# Fitting a nanobody to a bacterial antibiotic biosynthesis monooxygenase

This site on a bacterial antibiotic biosynthesis monooxygenase poses a mixed chemical problem. Helices carrying arginines, a methionine and aromatic rings lie beside a strand and a proline-containing loop. A binder has to cover the nonpolar patches while replacing the hydrogen bonds that polar groups lose when water is displaced.

Target sequence: MILEVAHIKTHAERESEFEEAMRQAAPILMASAGYIGHDIHRCVENPSQYILFVRWQTLEDHMQGFRGSSAFTQWRAILNPHFAEPPQVLHYNQTHAFGQKA

Starting nanobody: QVQLQESGGGLVQPGGSLRLSCAASGFIGIPYASGWFRQAPGKEREFVAASPWIGGKTNYADSVKGRFTISTDNAKNTVYLQMNSLNSGDTAVYYCAADSGWGGDYNVEEEYDYWGQGTQVTVSS

Computed backbone of the complex, before any changes:
Amino acid sequence: MILEVAHIKTHAERESEFEEAMRQAAPILMASAGYIGHDIHRCVENPSQYILFVRWQTLEDHMQGFRGSSAFTQWRAILNPHFAEPPQVLHYNQTHAFGQKA
Amino acid sequence: QVQLQESGGGLVQPGGSLRLSCAASGFIGIPYASGWFRQAPGKEREFVAASPWIGGKTNYADSVKGRFTISTDNAKNTVYLQMNSLNSGDTAVYYCAADSGWGGDYNVEEEYDYWGQGTQVTVSS
């Protein structure tokens, strides 16, 4: 399992438009081979900033599979108008998982 | 602020070699993908080489295949272009480009978010 982390900045005072766009785009991402799940978080300190987490079975499922597909073109077309600057993306291996409260 | 800084350009004889470097700063980690483009006087900027920093495939313009090699050093946030067997057609300003994570076709300059200032490569006659 690989965690994709995207750092997103949106246009100020248009956060709900971005959040709706993310909702509209979600099925496109969810249909990708190797997709496990995703969630998006709005920064409390700076409400126009978000982190998108996407869990993939492999790095290649994201980097070659999704990124090389027509689905990615559709995904970008929905989301790109909402970005104030290019998102920055990294990938992570989980080293540890500790207890969680329900 | 993302910044790209090229180095390693200069004057070289035909058949010689140069290694260009492009140091990246201001990314949260490393760039997603990097490319090299070049512009000769009076010509449009053209694609030379591109690579993602992890996974994926390198790609080269036909005119440089077998002579140029793109590589990355992720620990130094630096992309390189090793240029061998240089000829007069390689004389140009070489630009480093980087994508932060949302680009598509790395052969296309519009897919890159950040650009360096350029470094001159001159192959003497």

The structures here are computed, so every effect on binding is a prediction rather than a measurement. Numbering runs sequentially along each chain and follows no antibody scheme.

The nanobody initially engages the target through two loops: CDR1, with Ile28 and Tyr32, and CDR3, with several residues from Ser100 to Tyr114. All substitutions are in the nanobody. Each mutant is built on the running best and compared with it, beginning with the starting design.

## 1. Tyrosine 32 to threonine, serine 100 to phenylalanine

With tyrosine 32 changed to threonine and serine 100 to phenylalanine, predicted affinity falls. Tyr32 normally lies against the target's Met63, Arg67 and Val89 and hydrogen bonds to Arg67. Ser100 sits against the target's Gln88, hydrogen bonds to the Pro87 backbone and pairs backbone to backbone with Val89.

The mutant has no reliable modelled pose. Threonine may be too short and phenylalanine too bulky, but their effects cannot be separated. Neither is kept.

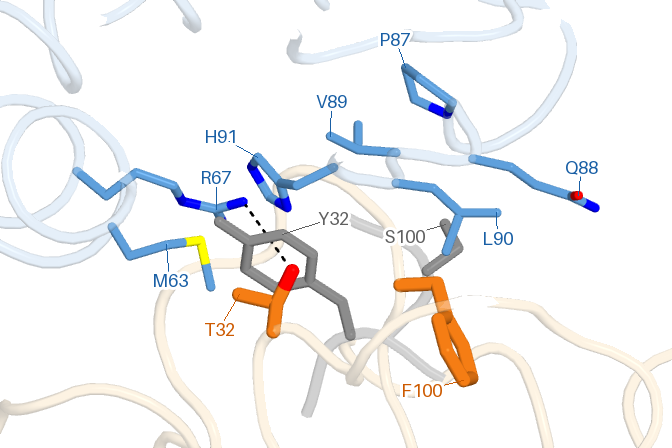
Tyrosine 32 to threonine and serine 100 to phenylalanine near target Met63, Arg67 and Pro87 to His91, with old side chains gray, new ones orange and target residues blue. Only one of the repeated predictions is pictured each time, with dashes for its possible hydrogen bonds; the discussion ignores those that don't recur across predictions.

## 2. Isoleucine 28 to threonine, glutamate 111 to aspartate

Changing isoleucine 28 to threonine and glutamate 111 to aspartate weakens the modelled interaction. Ile28 rests on the target's His7 and Gln88, while Glu111 forms a salt bridge with its Arg76.

The new contacts are uncertain. Threonine offers less nonpolar surface and aspartate holds its charge on a shorter arm, so either could be responsible. Both are dropped.

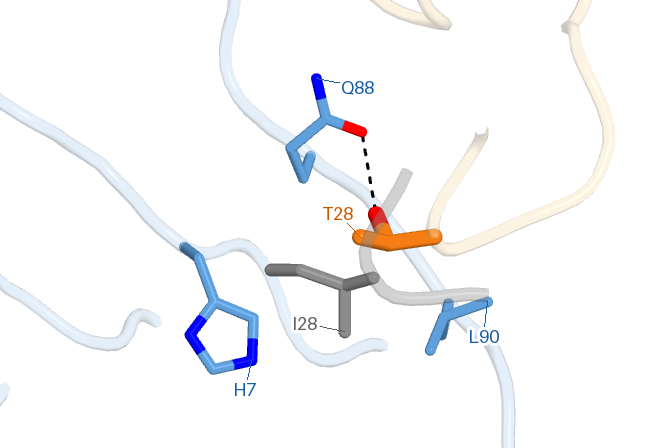
Isoleucine 28 to threonine beside target His7, Gln88 and Leu90.

## 3. Serine 100 to threonine, aspartate 113 to glutamate

The predicted effect of serine 100 to threonine with aspartate 113 to glutamate is negative. Ser100 originally fits along the target's Pro87 to Val89, and Asp113 leans on its Pro86.

This mutant cannot be placed with confidence. Threonine retains a hydroxyl, but its extra methyl may crowd the strand, and the longer glutamate could also contribute. The running best is unchanged.

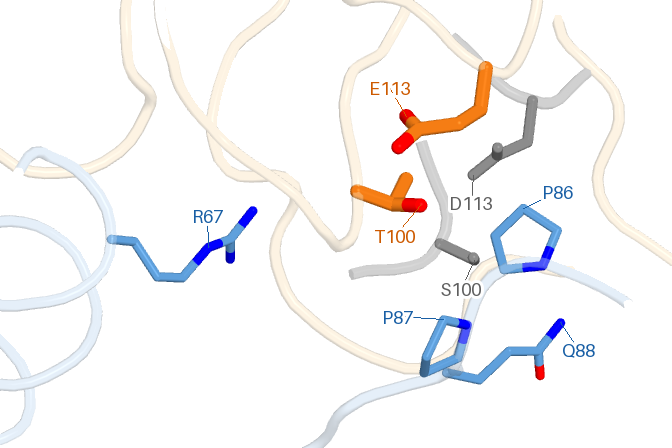
Serine 100 to threonine and aspartate 113 to glutamate with target Arg67, Pro86, Pro87 and Gln88.

## 4. Serine 100 to lysine

Serine 100 to lysine decreases predicted affinity and is discarded. No dependable pose emerges, but this time position 100 is tested alone. Serine can hydrogen bond to the target's Pro87 backbone while its own backbone stays close to Val89. A long, charged lysine probably cannot reproduce that compact arrangement.

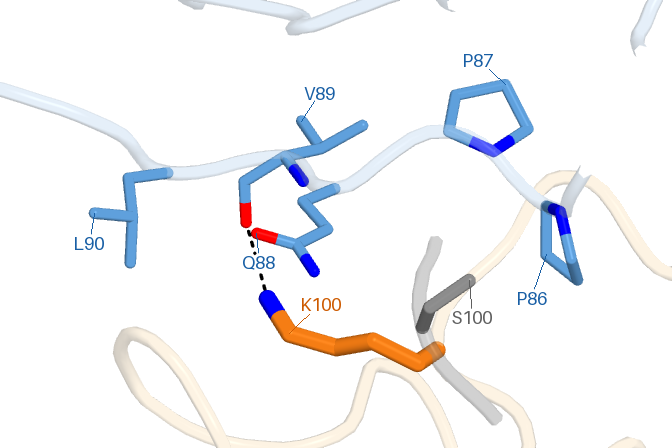
Serine 100 to lysine alongside target Pro86 to Leu90.

## 5. Tyrosine 32 to aspartate, glycine 101 to tyrosine

Predicted affinity falls when tyrosine 32 to aspartate is combined with glycine 101 to tyrosine. Both original residues hydrogen bond to the target's Arg67, Gly101 through its backbone.

Aspartate could in principle pair with that arginine, yet the mutant finds no convincing position. Losing the ring at 32 or crowding the loop at 101 might explain this. Neither substitution goes forward.

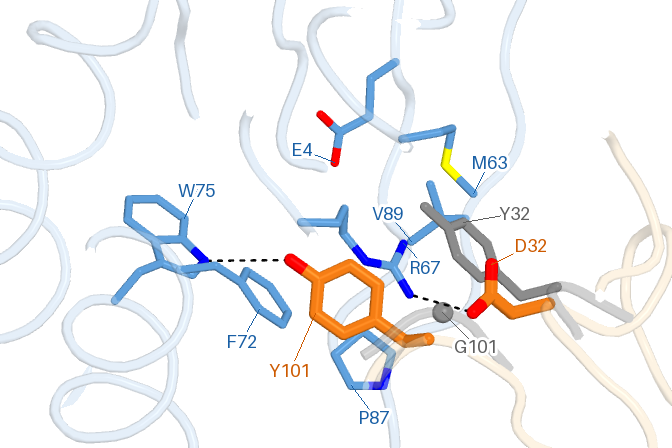
Tyrosine 32 to aspartate and glycine 101 to tyrosine among target Met63, Arg67, Phe72, Trp75, Pro87 and Val89.

## 6. Tyrosine 32 to arginine

The modelled interaction gets weaker with tyrosine 32 to arginine. The geometry is unresolved, but arginine is probably a poor substitute for an aromatic ring against the target's Met63 and Val89. It would also bring a positive charge close to the target's Arg67. Tyrosine stays.

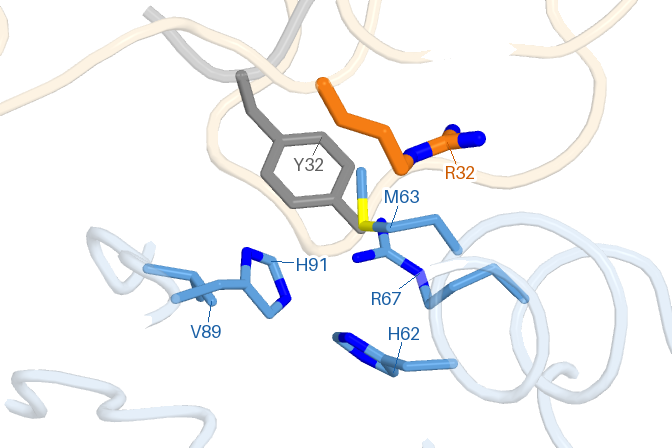
Tyrosine 32 to arginine near target His62, Met63, Arg67, Val89 and His91.

## 7. Tyrosine 32 to alanine, glycine 104 to tryptophan

Tyrosine 32 to alanine plus glycine 104 to tryptophan has a negative predicted effect. Alanine removes the ring that covers the target's Met63, Arg67 and Val89, while tryptophan adds bulk where Gly104 only grazes Arg67 and Arg76.

There is no trustworthy pose to inspect. Lost packing at 32 would fit the earlier mutants, although tryptophan may carry its own cost. The pair is set aside.

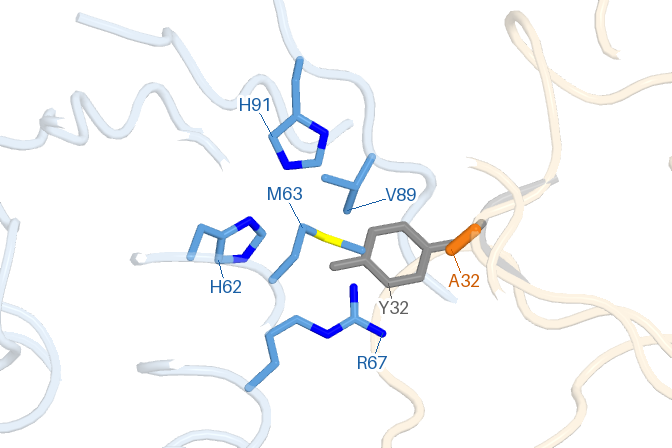
Tyrosine 32 to alanine with target His62, Met63, Arg67, Val89 and His91.

## 8. Tyrosine 114 to arginine

On changing tyrosine 114 to arginine, predicted affinity decreases. Tyr114 lies against the target's Pro86, and aromatic faces generally pair well with proline rings. A flexible, charged arginine may lose that fit, though its placement is too uncertain to tell. The substitution is not retained.

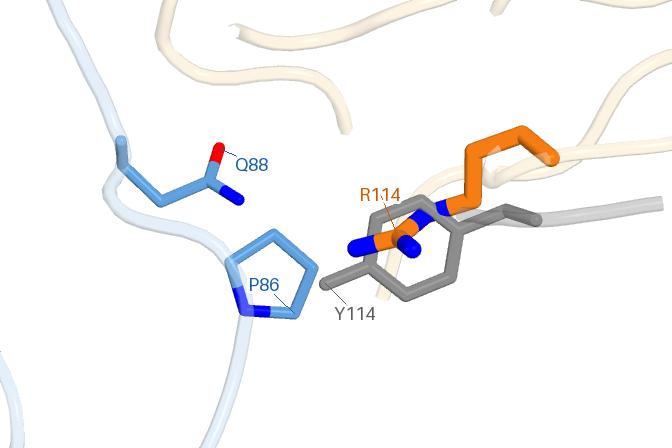
Tyrosine 114 to arginine beside target Pro86 and Gln88.

## 9. Isoleucine 30 to lysine

Isoleucine 30 to lysine leaves predicted affinity about the same and is not adopted. Ile30 only brushes the target's Leu90, and lysine makes similarly light contact with Val89 and Leu90.

Elsewhere, the nanobody's Tyr32 and Tyr106 lose their hydrogen bonds to the target's Arg67. Since this has little net effect, Tyr32 may matter more for its ring than for its hydroxyl.

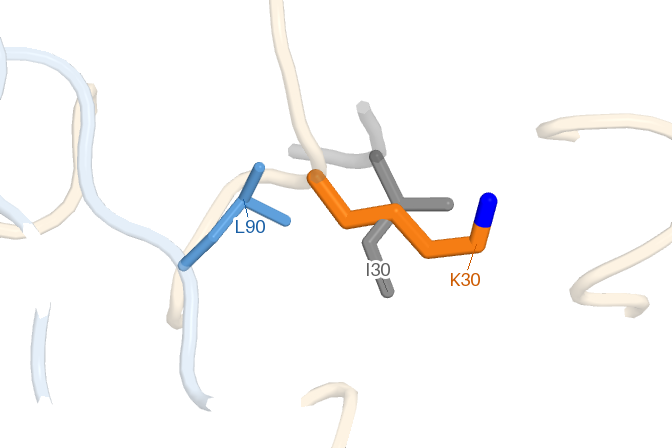
Isoleucine 30 to lysine next to target Leu90.

## 10. Glycine 29 to lysine, tyrosine 32 to glutamate

Together, glycine 29 to lysine and tyrosine 32 to glutamate make the modelled interaction weaker. Gly29 scarcely reaches the target's Leu90, whereas Tyr32 covers the patch around its Arg67.

The mutant has no well-defined pose. As in mutant 5, an acid does not appear to make up for the ring, although replacing Gly29 could also disturb the loop. Both substitutions are rejected.

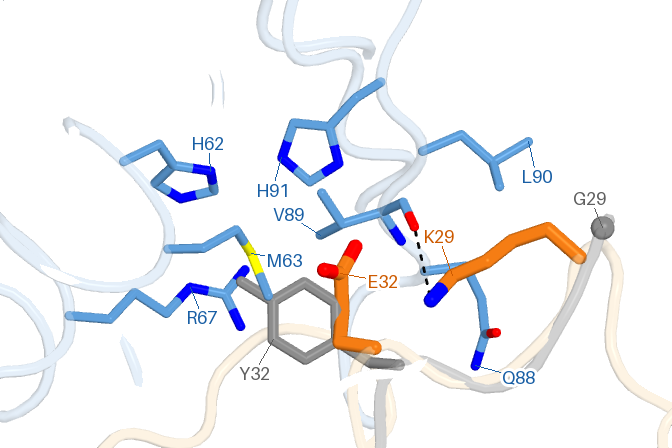
Glycine 29 to lysine and tyrosine 32 to glutamate near target Met63, Arg67 and Gln88 to His91.

## 11. Isoleucine 28 to valine

Predicted affinity falls with isoleucine 28 to valine. Ile28 contacts the target's His7 and Gln88, and its backbone hydrogen bonds to Gln88. Valine is just one carbon smaller, which suggests that reach matters here, though no reliable pose confirms it. The starting design remains the running best.

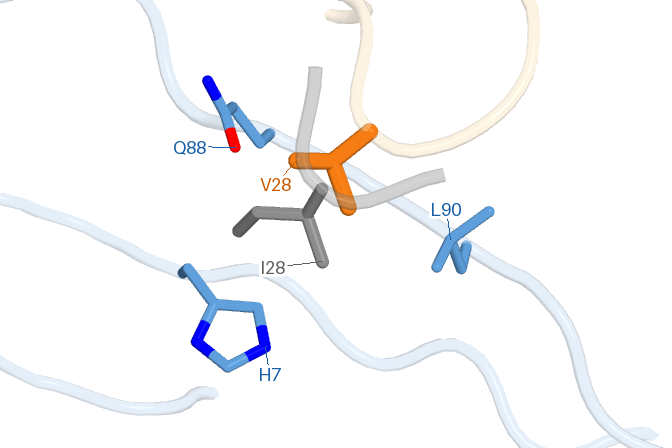
Isoleucine 28 to valine with target His7, Gln88 and Leu90.

## 12. Aspartate 113 to proline

With aspartate 113 changed to proline, predicted affinity rises. Both residues rest against the target's Pro86, and the mutant gains a contact between Ile54 in CDR2 and the target's Met63.

Proline may offer Pro86 a better nonpolar partner than a carboxylate does, and it may stiffen CDR3. The Ile54 contact could also help. This mutant becomes the running best.

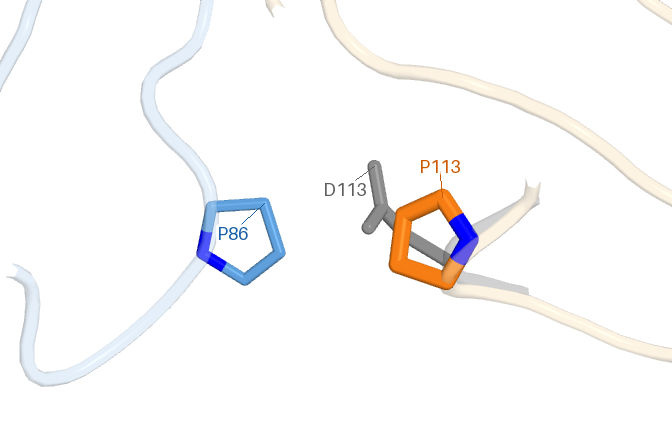
Aspartate 113 to proline against target Pro86.

## 13. Tryptophan 102 to glutamine

Tryptophan 102 to glutamine makes the modelled interaction much weaker. Trp102 nestles among the target's Trp75, Arg76, Phe83, Pro87 and Val89. It also hydrogen bonds to Asn80 and, through its backbone, to Arg76.

The mutant cannot be positioned reliably. One possibility is that glutamine's amide gives up water in these largely nonpolar surroundings without finding suitable partners. The running best keeps tryptophan.

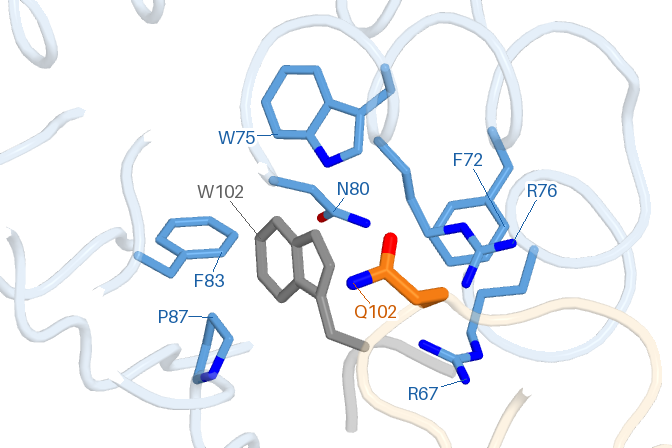
Tryptophan 102 to glutamine, laid onto the earlier design's pose, among target Arg67, Phe72, Trp75, Arg76, Asn80, Phe83 and Pro87.

## 14. Isoleucine 30 to phenylalanine, proline 113 to aspartate

Combining isoleucine 30 to phenylalanine with proline 113 to aspartate decreases predicted affinity. Position 30 still skims the target's Leu90 and position 113 still meets its Pro86, so the contacts do not explain the loss. Undoing mutant 12 is a plausible cause, but phenylalanine is not tested separately. Ile30 and Pro113 stay.

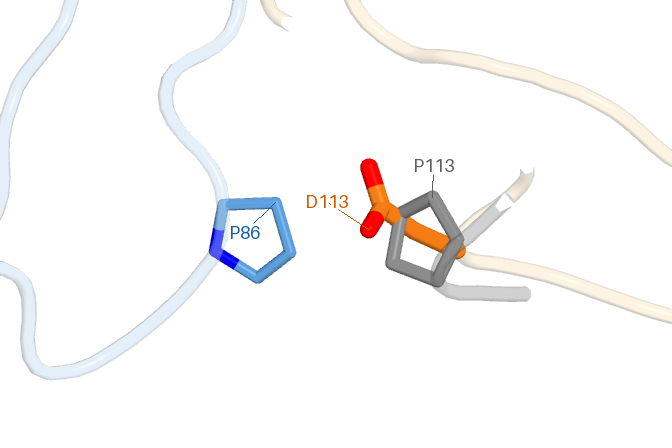
Proline 113 to aspartate beside target Pro86.

## 15. Glycine 104 to glutamine, aspartate 105 to asparagine

Predicted affinity increases with glycine 104 to glutamine and aspartate 105 to asparagine. Gly104 makes only glancing contact with the target's Arg67, Phe72 and Arg76. Gln104 lies against Phe72 and hydrogen bonds to Thr73 and the backbones of Arg67 and Ser69. Neither residue at 105 has a steady target contact.

Glutamine's amide can both donate and accept hydrogen bonds, which suits this polar patch. That makes it the likelier contributor, although removing the charge at 105 may matter too. Both substitutions enter the running best.

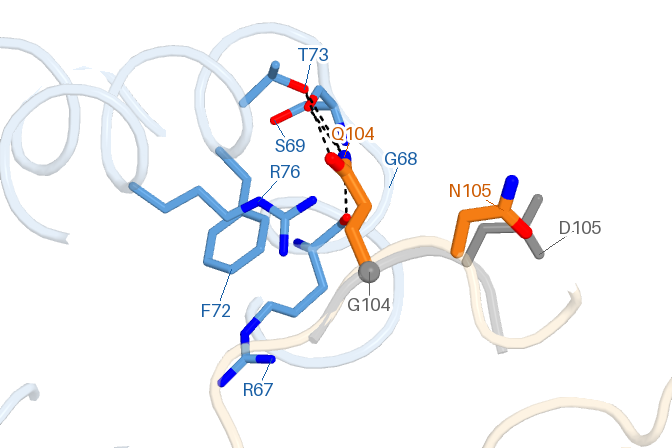
Glycine 104 to glutamine and aspartate 105 to asparagine near target Arg67, Gly68, Ser69, Phe72, Thr73 and Arg76.

## 16. Phenylalanine 27 to histidine, glycine 103 to phenylalanine

For phenylalanine 27 to histidine with glycine 103 to phenylalanine, the predicted effect is strongly negative. Phe27 hardly meets the target's Gln88, but the Gly103 backbone hydrogen bonds to its Arg67.

A bulky ring at 103 may block that close approach. With two changes and no credible pose, this remains an inference. Neither is carried forward.

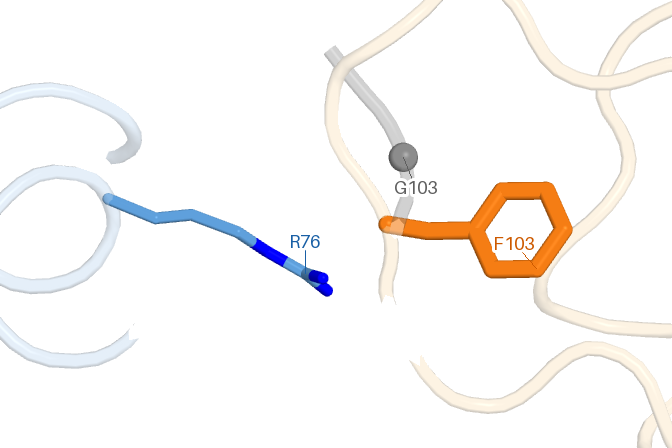
Glycine 103 to phenylalanine next to target Arg76.

## 17. Aspartate 99 to glutamate

The modelled interaction is essentially unchanged by aspartate 99 to glutamate. Asp99 has no consistent target contact, and the longer glutamate just reaches the target's Arg67 without forming a salt bridge. Bringing an opposite charge nearby is apparently not enough, and aspartate remains.

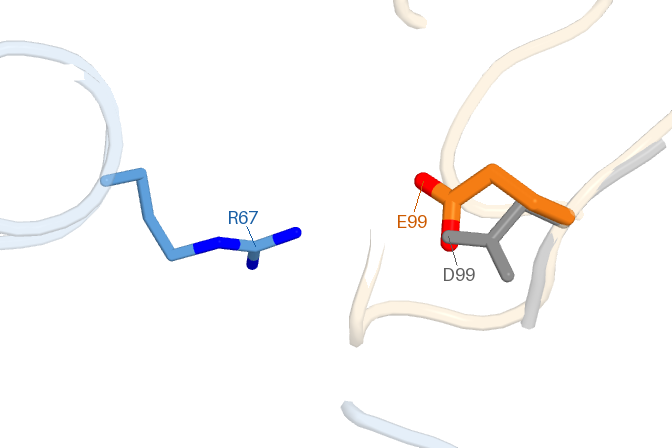
Aspartate 99 to glutamate near target Arg67.

## 18. Tryptophan 102 to glycine

Tryptophan 102 to glycine makes the modelled interaction stronger and joins the running best. The ring's packing and its hydrogen bond to the target's Asn80 disappear. The backbone hydrogen bond to the target's Arg76 survives, and the nanobody's Gly101 gains a backbone-to-backbone hydrogen bond with the target's Pro87.

Tryptophan is therefore dispensable, so its absence alone cannot explain mutant 13. Glycine may let the loop settle closer to the target, whereas glutamine offers neither that freedom nor tryptophan's nonpolar surface.

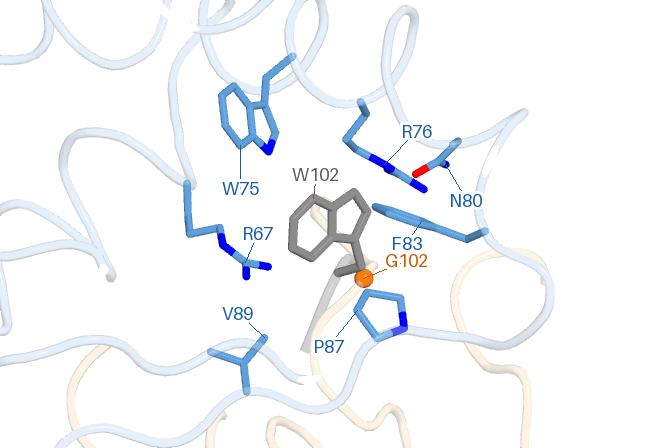
Tryptophan 102 to glycine among target Arg67, Trp75, Arg76, Asn80, Phe83, Pro87 and Val89.

## What this target wants from a binder

The best design overall is mutant 18: QVQLQESGGGLVQPGGSLRLSCAASGFIGIPYASGWFRQAPGKEREFVAASPWIGGKTNYADSVKGRFTISTDNAKNTVYLQMNSLNSGDTAVYYCAADSGGGQNYNVEEEYPYWGQGTQVTVSS

It carries tryptophan 102 to glycine, glycine 104 to glutamine, aspartate 105 to asparagine and aspartate 113 to proline. Its predicted affinity is far higher than the starting design's, and its interface is modelled with moderate confidence.

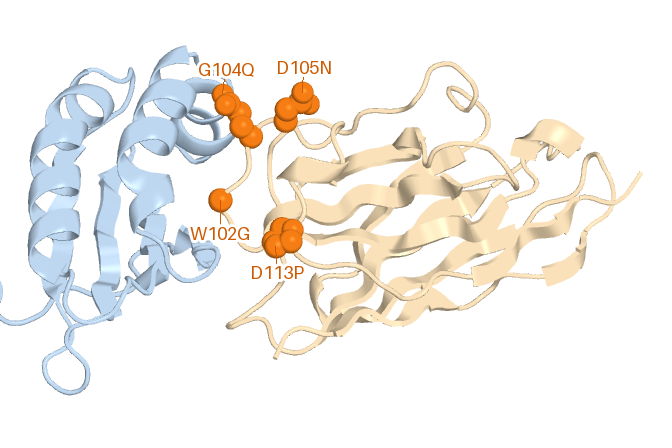
The whole final complex, with the target pale blue, the nanobody pale orange and side chains that differ from the start as orange spheres.

The predictions favor nonpolar packing from CDR1: a full-length isoleucine at 28 against the target's His7 and Gln88, and tyrosine at 32 over its Met63, Arg67 and Val89. In the final model, Ile54 of CDR2 adds contact with the target's Leu59.

In CDR3, they favor a small serine at 100 followed by three glycines, which together hydrogen bond to the target's Pro87, Val89, Arg67 and Arg76, mostly through backbone groups. Gln104, introduced with Asn105, supplies an amide for the patch around the target's Ser69 and Thr73. Glu111 provides a negative charge for the target's Arg76, and proline at 113 is preferred to aspartate against its Pro86.

The predictions argue against shortening Ile28, putting arginine at 32 or 114, lysine at 100 or glutamine at 102. Aromatic rings at 100, 101 and 103 also look unfavorable, though that evidence comes only from paired substitutions.